# Mutational analysis of a minibinder against a phage head completion protein

The target was a phage head completion protein from Pseudonocardiaceae.

Target sequence: MGALDHGPETVTIYPAVTTIDPDGNTITVPDEARPVVVRGCHIQPETSTVDTILGQTAEIRYRLIVRDAPLGAWAVVVWRGRRYDVLGEPRLWPHPPRLRHITATLRAGKAL

Starting binder: SIYKKRYKKLKKLVRKMKRMARRKKGKKNPEFFKNAIKQAERFLKRYRRILKKGAKSPKARRKLRRIFRYIIRIYLKAAGAASQ

Predicted starting complex, target first:
Amino acid sequence: MGALDHGPETVTIYPAVTTIDPDGNTITVPDEARPVVVRGCHIQPETSTVDTILGQTAEIRYRLIVRDAPLGAWAVVVWRGRRYDVLGEPRLWPHPPRLRHITATLRAGKAL
Amino acid sequence: SIYKKRYKKLKKLVRKMKRMARRKKGKKNPEFFKNAIKQAERFLKRYRRILKKGAKSPKARRKLRRIFRYIIRIYLKAAGAASQ
């Protein structure tokens, strides 16, 4: 299990919160008042093609591997000074218990 | 107007999200897609309502721009989830 506990990366996670904007819209945004620093993470590059309103594009994604963290589909992860969105639902890997961890796919956010 | 053109684009994006959900149904993120589509449809309905009253005031235009950004944000989350 040493590798899962000794990742070289540290991230700051802003968990999602539901709030109401000035126009009365209910939105889900990162909670800027609730930073959570998580040490011991592993981050690996990934590449994928994504359909957008402008067509297909190649983008670089990262795989975050962590023992435990307040990650959700709408959370934001800050890594090395850059903001990343979580794509889809983070995946829990519960077995065996001594290897329990979470993985998430990160994509660079446009708003920093 | 640009806001009518954007409404047509937003409708296309919501349809695309629904197609994504059908292809990924029962695989990875069913509750995510259900909730994302529900939220996007509520925003689209509000967009249409404001647009029907006319995008004449700066306040109305600001509301339309905000809703556009929110639906785009939801769409990008769905596209990312669909590519897992």

All structures and binding effects described here were predicted by computation, not measured in a laboratory.

## Round 1: R46M+K63R

In the starting binder, the initial template, R46 hydrogen-bonded to target N25 and K63 rested against target D23. R46M+K63R was predicted to impair binding severely. The variant could not be placed reliably on the target. Methionine cannot donate arginine's hydrogen bond, a possible cause, although the mutations were not separated.

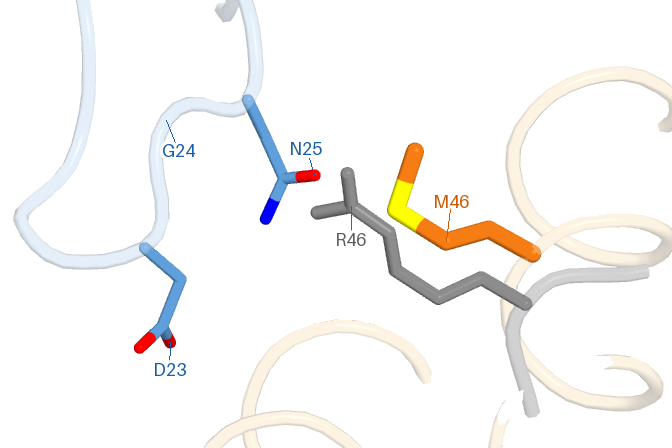
R46M near target D23, G24 and N25, with the old side chain gray, the new one orange and target residues blue. The close-ups each come from a single predicted structure, whose polar contacts are dashed; only those that persist from model to model count as bonds in the text.

## Round 2: L51F+A55I

Neither L51, in binder helix 3, nor A55, in the following loop, touched the target consistently. The predicted outcome of L51F+A55I was a loss of binding. The larger side chains also stayed clear, and binder Q84 gained a hydrogen bond to target T105, so the contacts did not explain the loss.

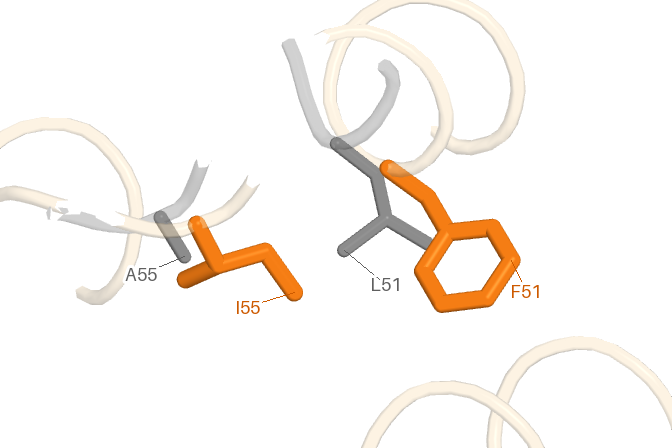
L51F and A55I, with no target residue close enough to draw.

## Round 3: R46T+Y70H+S83D

Binder R46 and S83 hydrogen-bonded to target N25 and R61, respectively. Y70, in helix 4, bonded to target D21 and lay across N25 and I27. Modelled in complex, R46T+Y70H+S83D was seemingly a weaker binder. D83 formed a salt bridge with target R61, but T46 and H70 only grazed their partners, suggesting that these shorter side chains lacked the necessary reach.

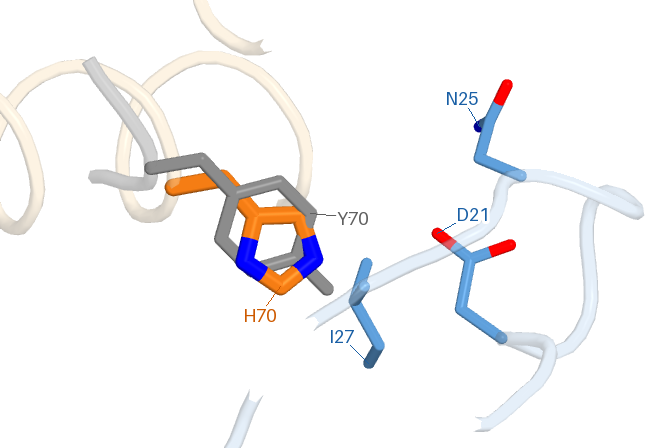
Y70H beside target D21, N25 and I27.

## Round 4: K28L+K77I

K28, in binder helix 2, had no lasting target contact. K77, in helix 4, hydrogen-bonded to the backbone of target A73 and V86 and leaned on W74. In the model, K28L+K77I likely favored complex formation, and it became the template.

L28 made no stable contact either. I77 traded the hydrogen bonds for packing against target W74, D85 and L87, while binder A36 reached W74 and R73 withdrew from it. Added nonpolar contact may have helped, but neither mutation could be credited alone.

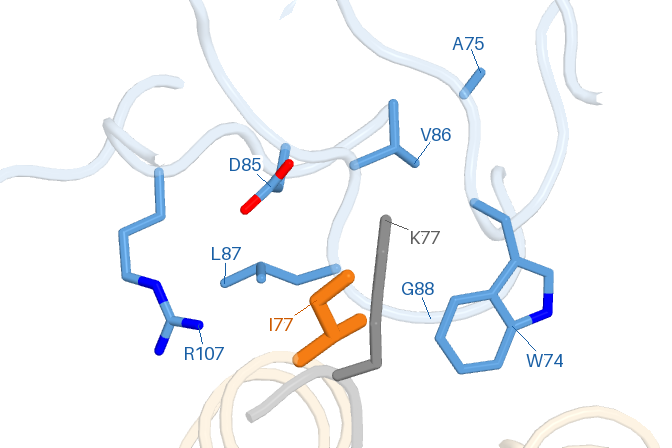
K77I amid target W74, D85, V86 and L87.

## Round 5: A36M+R73V

Binder A36 sat against target W74, while R73 skirted the area around target W74 and D85. In silico, the affinity of A36M+R73V fell far below the template's. No credible complex emerged. Methionine may have crowded the tryptophan, or valine removed a useful charge near the aspartate.

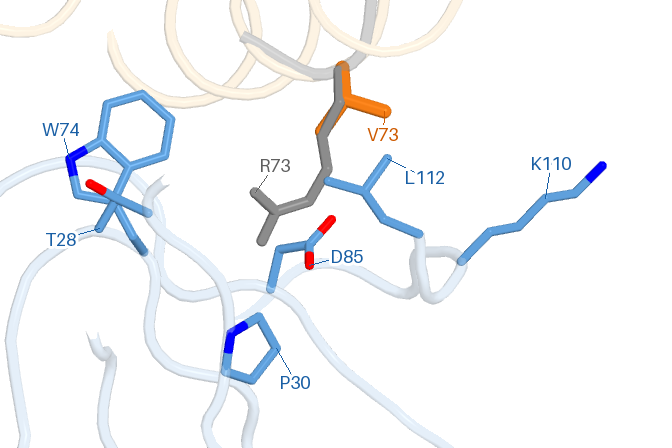
R73V near target T28, W74 and D85, with the variant laid onto the earlier design's pose.

## Round 6: R73K+A79V+A82D

In helix 4, R73 lay at the interface's edge, A79 brushed target I53 and A82 had no regular partner. R73K+A79V+A82D was expected to weaken binding greatly. K73 formed a salt bridge with target D85, and binder helix 1 met target I53 and L54. However, binder N29, A36 and R46 lost contacts with target E89, W74 and G24, suggesting an unfavorable shift of the whole binder.

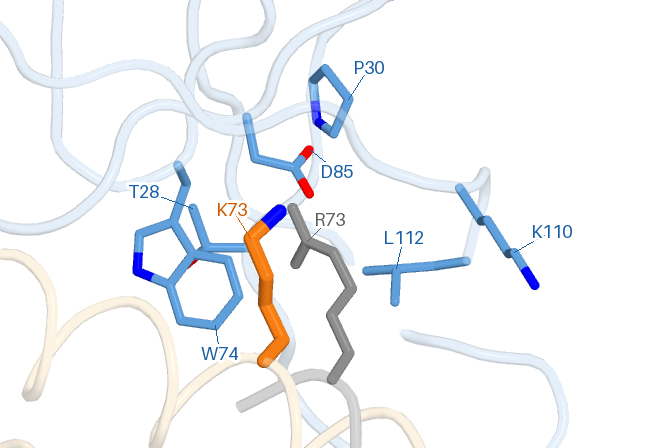
R73K near target W74, D85 and L112.

## Round 7: F43L+I72T+I77K

Binder F43 covered target N25 and I27, I72 made no consistent contact, and I77 lay against target W74, D85 and L87. The computed outcome of F43L+I72T+I77K was a gain in binding, and all were carried forward.

L43 retained only N25, and T72 stayed off the target. The restored K77 regained its bonds to the target backbone at A73 and V86, while the backbone of binder E31 and F32 bonded to target E89. This polar network plausibly helped. Since position 77 had changed in opposite directions in rounds 4 and 7, neither gain established lysine's superiority over isoleucine.

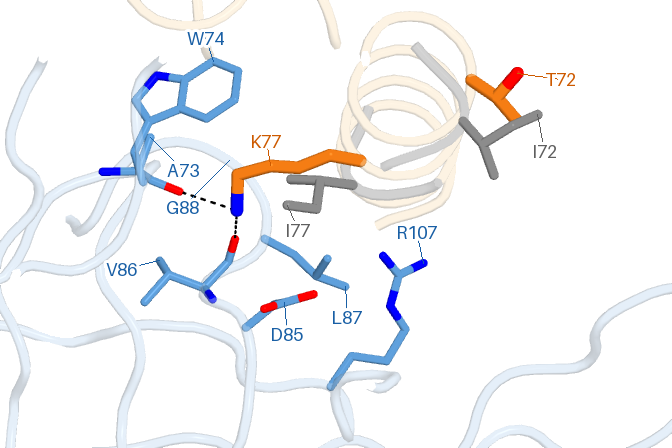
I77K and I72T, with target A73, W74 and V86.

## Round 8: R42I+K63I

Binder R42 lay against target T26, and K63 against target D23. R42I+K63I appeared to bind much more weakly in the model. I42 lost contact, while I63 still touched D23. The likely costs were a shorter reach at 42 and a hydrocarbon replacing a positive charge beside the aspartate.

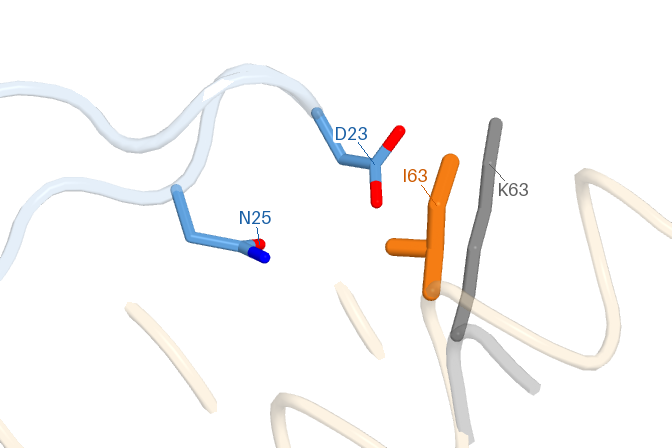
K63I beside target D23 and N25.

## Round 9: N29T+R66N

Binder loop residue N29 touched target G88 and bonded to the backbone of E89, while R66 formed salt bridges with target D21 and D23. N29T+R66N was predicted to disfavor complex formation strongly. T29 still hydrogen-bonded to E89, but the short, neutral N66 hardly reached D23. Lost charge pairing was a plausible cause, although binder E31 and A36 also lost contacts.

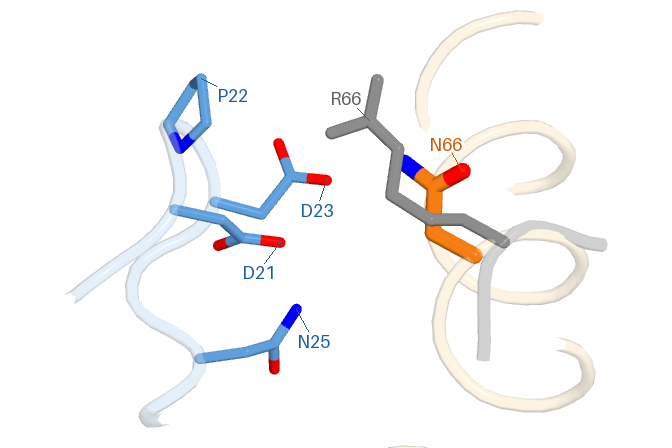
R66N facing target D21, P22, D23 and N25.

## Round 10: F32S+R66S+S83G

F32, in binder helix 3, nestled against target A73, W74 and E89. R66 paired with target D21 and D23, and S83 bonded to target R61. The computed affinity of F32S+R66S+S83G declined sharply from the template's. Its placement was uncertain, perhaps because aromatic packing, charge pairing and a hydroxyl were removed together.

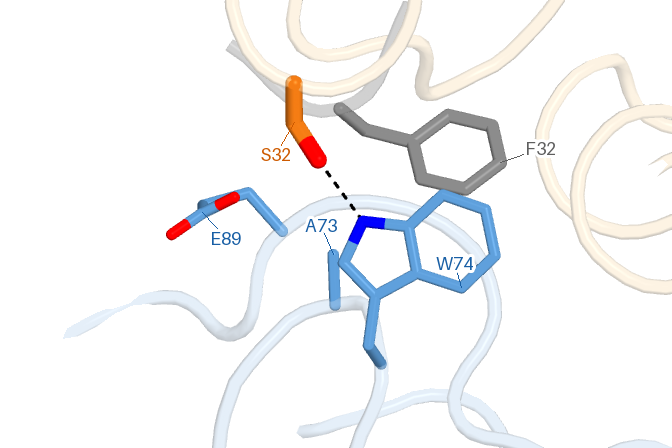
F32S beside target A73, W74 and E89.

## Round 11: L28V+R62E+R66Q

Binder L28 just reached target E89, while R62 formed a salt bridge with target D23, and R66 with D21 and D23. L28V+R62E+R66Q substantially impaired predicted binding. No dependable binding geometry was found. Glutamine cannot form salt bridges, and glutamate would be expected to repel this acidic patch.

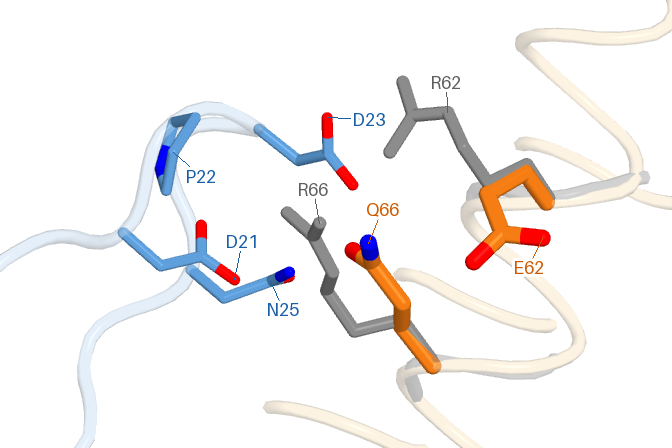
R66Q and R62E near target D21 and D23, with the variant superimposed on the earlier design's pose.

## Round 12: L28F+R42Y

Binder L28 lay marginally against target E89, and R42 rested on target T26. L28F+R42Y resulted in a predicted loss of binding. Y42 kept T26 and added a hydrogen bond to its backbone, but F28 had no stable contact. Binder E31 and F32 lost their bonds to target E89, which may have outweighed the addition.

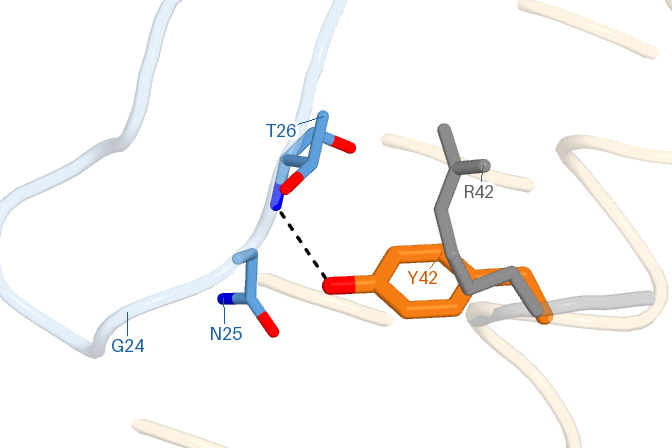
R42Y beside target G24, N25 and T26.

## Round 13: K63A+K77Y

Binder K63 touched target D23, while K77 bonded to the backbone of target A73 and V86. As modelled, K63A+K77Y seemed a far weaker binder. The complex was poorly defined. Tyrosine may have been too bulky for a site that accommodated lysine and isoleucine, and alanine removed a charge near D23.

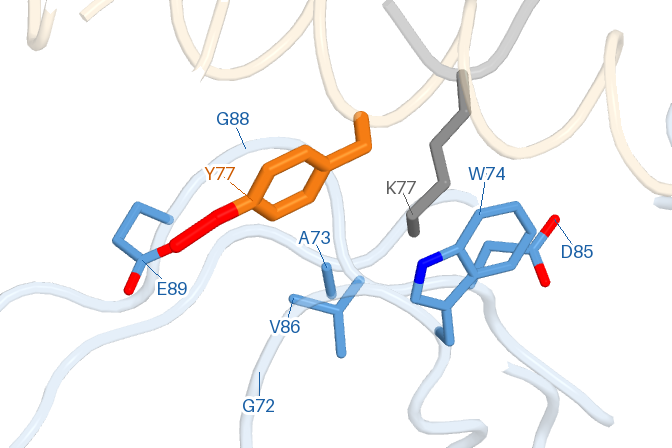
K77Y amid target A73, W74, V86 and G88.

## Round 14: L76I+K77E

Binder L76 grazed target R107, and K77 held the target backbone beside W74. By computation, L76I+K77E likely made complex formation much less favorable. I76 remained peripheral. E77 still touched W74, but the backbone bonds vanished, as did those from binder E31 and F32 to target E89. A carboxylate cannot donate hydrogen bonds to carbonyls and may have been repelled by nearby target D85.

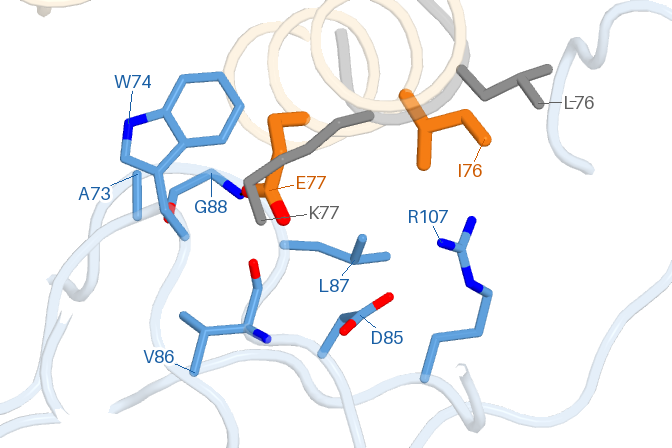
K77E and L76I near target W74, D85, V86 and R107.

## Round 15: R46F+K63R+K77Q

Binder R46 hydrogen-bonded to target N25 and the D23 backbone, K63 touched D23, and K77 bonded to target A73 and V86. In silico, R46F+K63R+K77Q had far lower affinity than the template. R63 gained a salt bridge with D23, but F46 and Q77 merely rested on target N25 and W74. Their missing hydrogen bonds, with others lost at target E89, seemed the likelier cause.

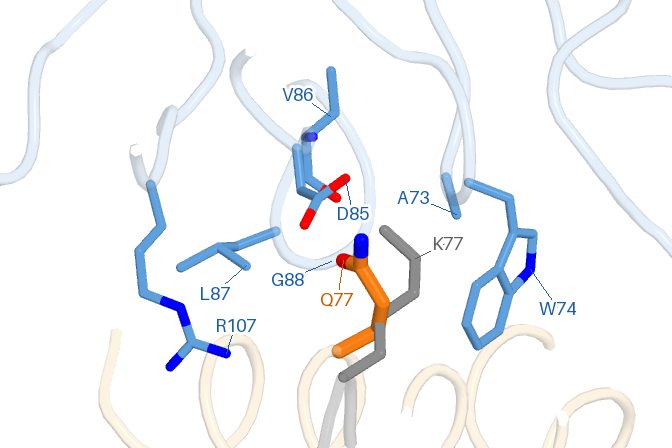
K77Q among target A73, W74 and V86.

## Round 16: P30A+L76D

Binder P30 made only glancing contact with target E89, as did L76 with target R107. P30A+L76D was predicted to improve binding and became the template. A30 remained marginal, whereas D76 formed salt bridges with target R107 and K110, and binder R73 paired with target D85. Matching an acid to this basic patch was the most evident explanation, though P30A may have contributed.

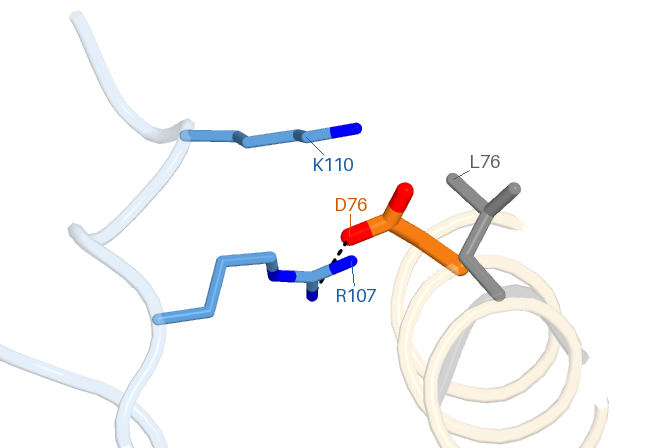
L76D facing target R107 and K110.

## Round 17: K4D+L28K+Q84L

Binder K4 had no persistent contact, the L28 backbone bonded to target R91, and Q84 bonded to the backbone of target L87. The predicted outcome of K4D+L28K+Q84L was no real change in binding, so the template stood. D4 stayed off the target, and K28 brought a like charge near R91. L84 exchanged its hydrogen bond for packing against target L87 and T105, possibly offsetting the costs.

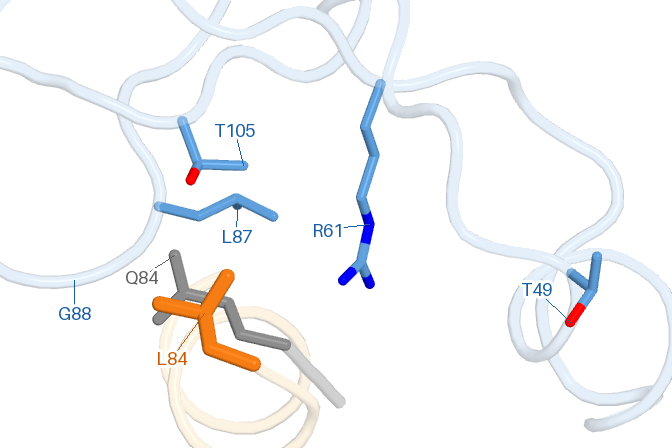
Q84L near target R61, L87 and T105.

## The final design and the target's preferences

The best design came from round 16 and was predicted to bind far better than the start, with a confidently modelled interface. It carried K28L+P30A+F43L+I72T+L76D.

Final binder: SIYKKRYKKLKKLVRKMKRMARRKKGKLNAEFFKNAIKQAERLLKRYRRILKKGAKSPKARRKLRRIFRYITRIYDKAAGAASQ

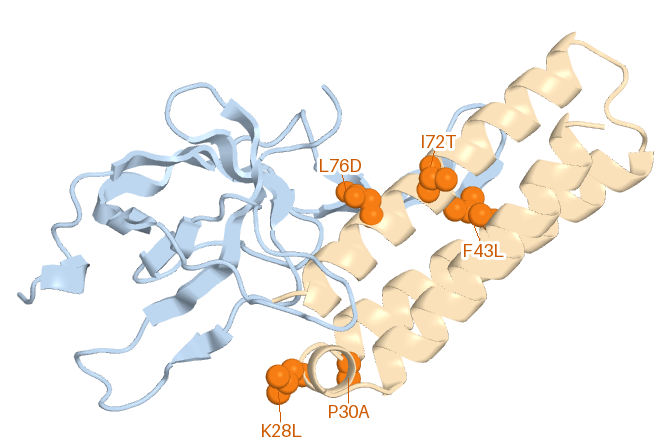
The whole final complex, with the target pale blue, the binder pale orange and side chains differing from the start as orange spheres.

Because mutations always came in groups, preferences at single positions remained inferences. Around target D21, D23 and N25, the predictions favored long, positive side chains at binder positions 46, 62, 63 and 66, together with Y70, which combined a hydrogen bond with packing.

Around target W74, they favored an aromatic F32, a small A36 and the nonpolar I74. Lysine at binder position 77 reached the target backbone, although isoleucine was also tolerated. Further along, the favored arrangement paired binder D76 with target R107 and K110, and R73 with target D85, while binder residues 29, 31 and 32 hydrogen-bonded to target E89.

The predictions argued against neutral or acidic replacements facing target D21 and D23, against tyrosine, glutamate or glutamine at binder position 77, and against adding an isolated salt bridge or hydrogen bond at the expense of the existing network.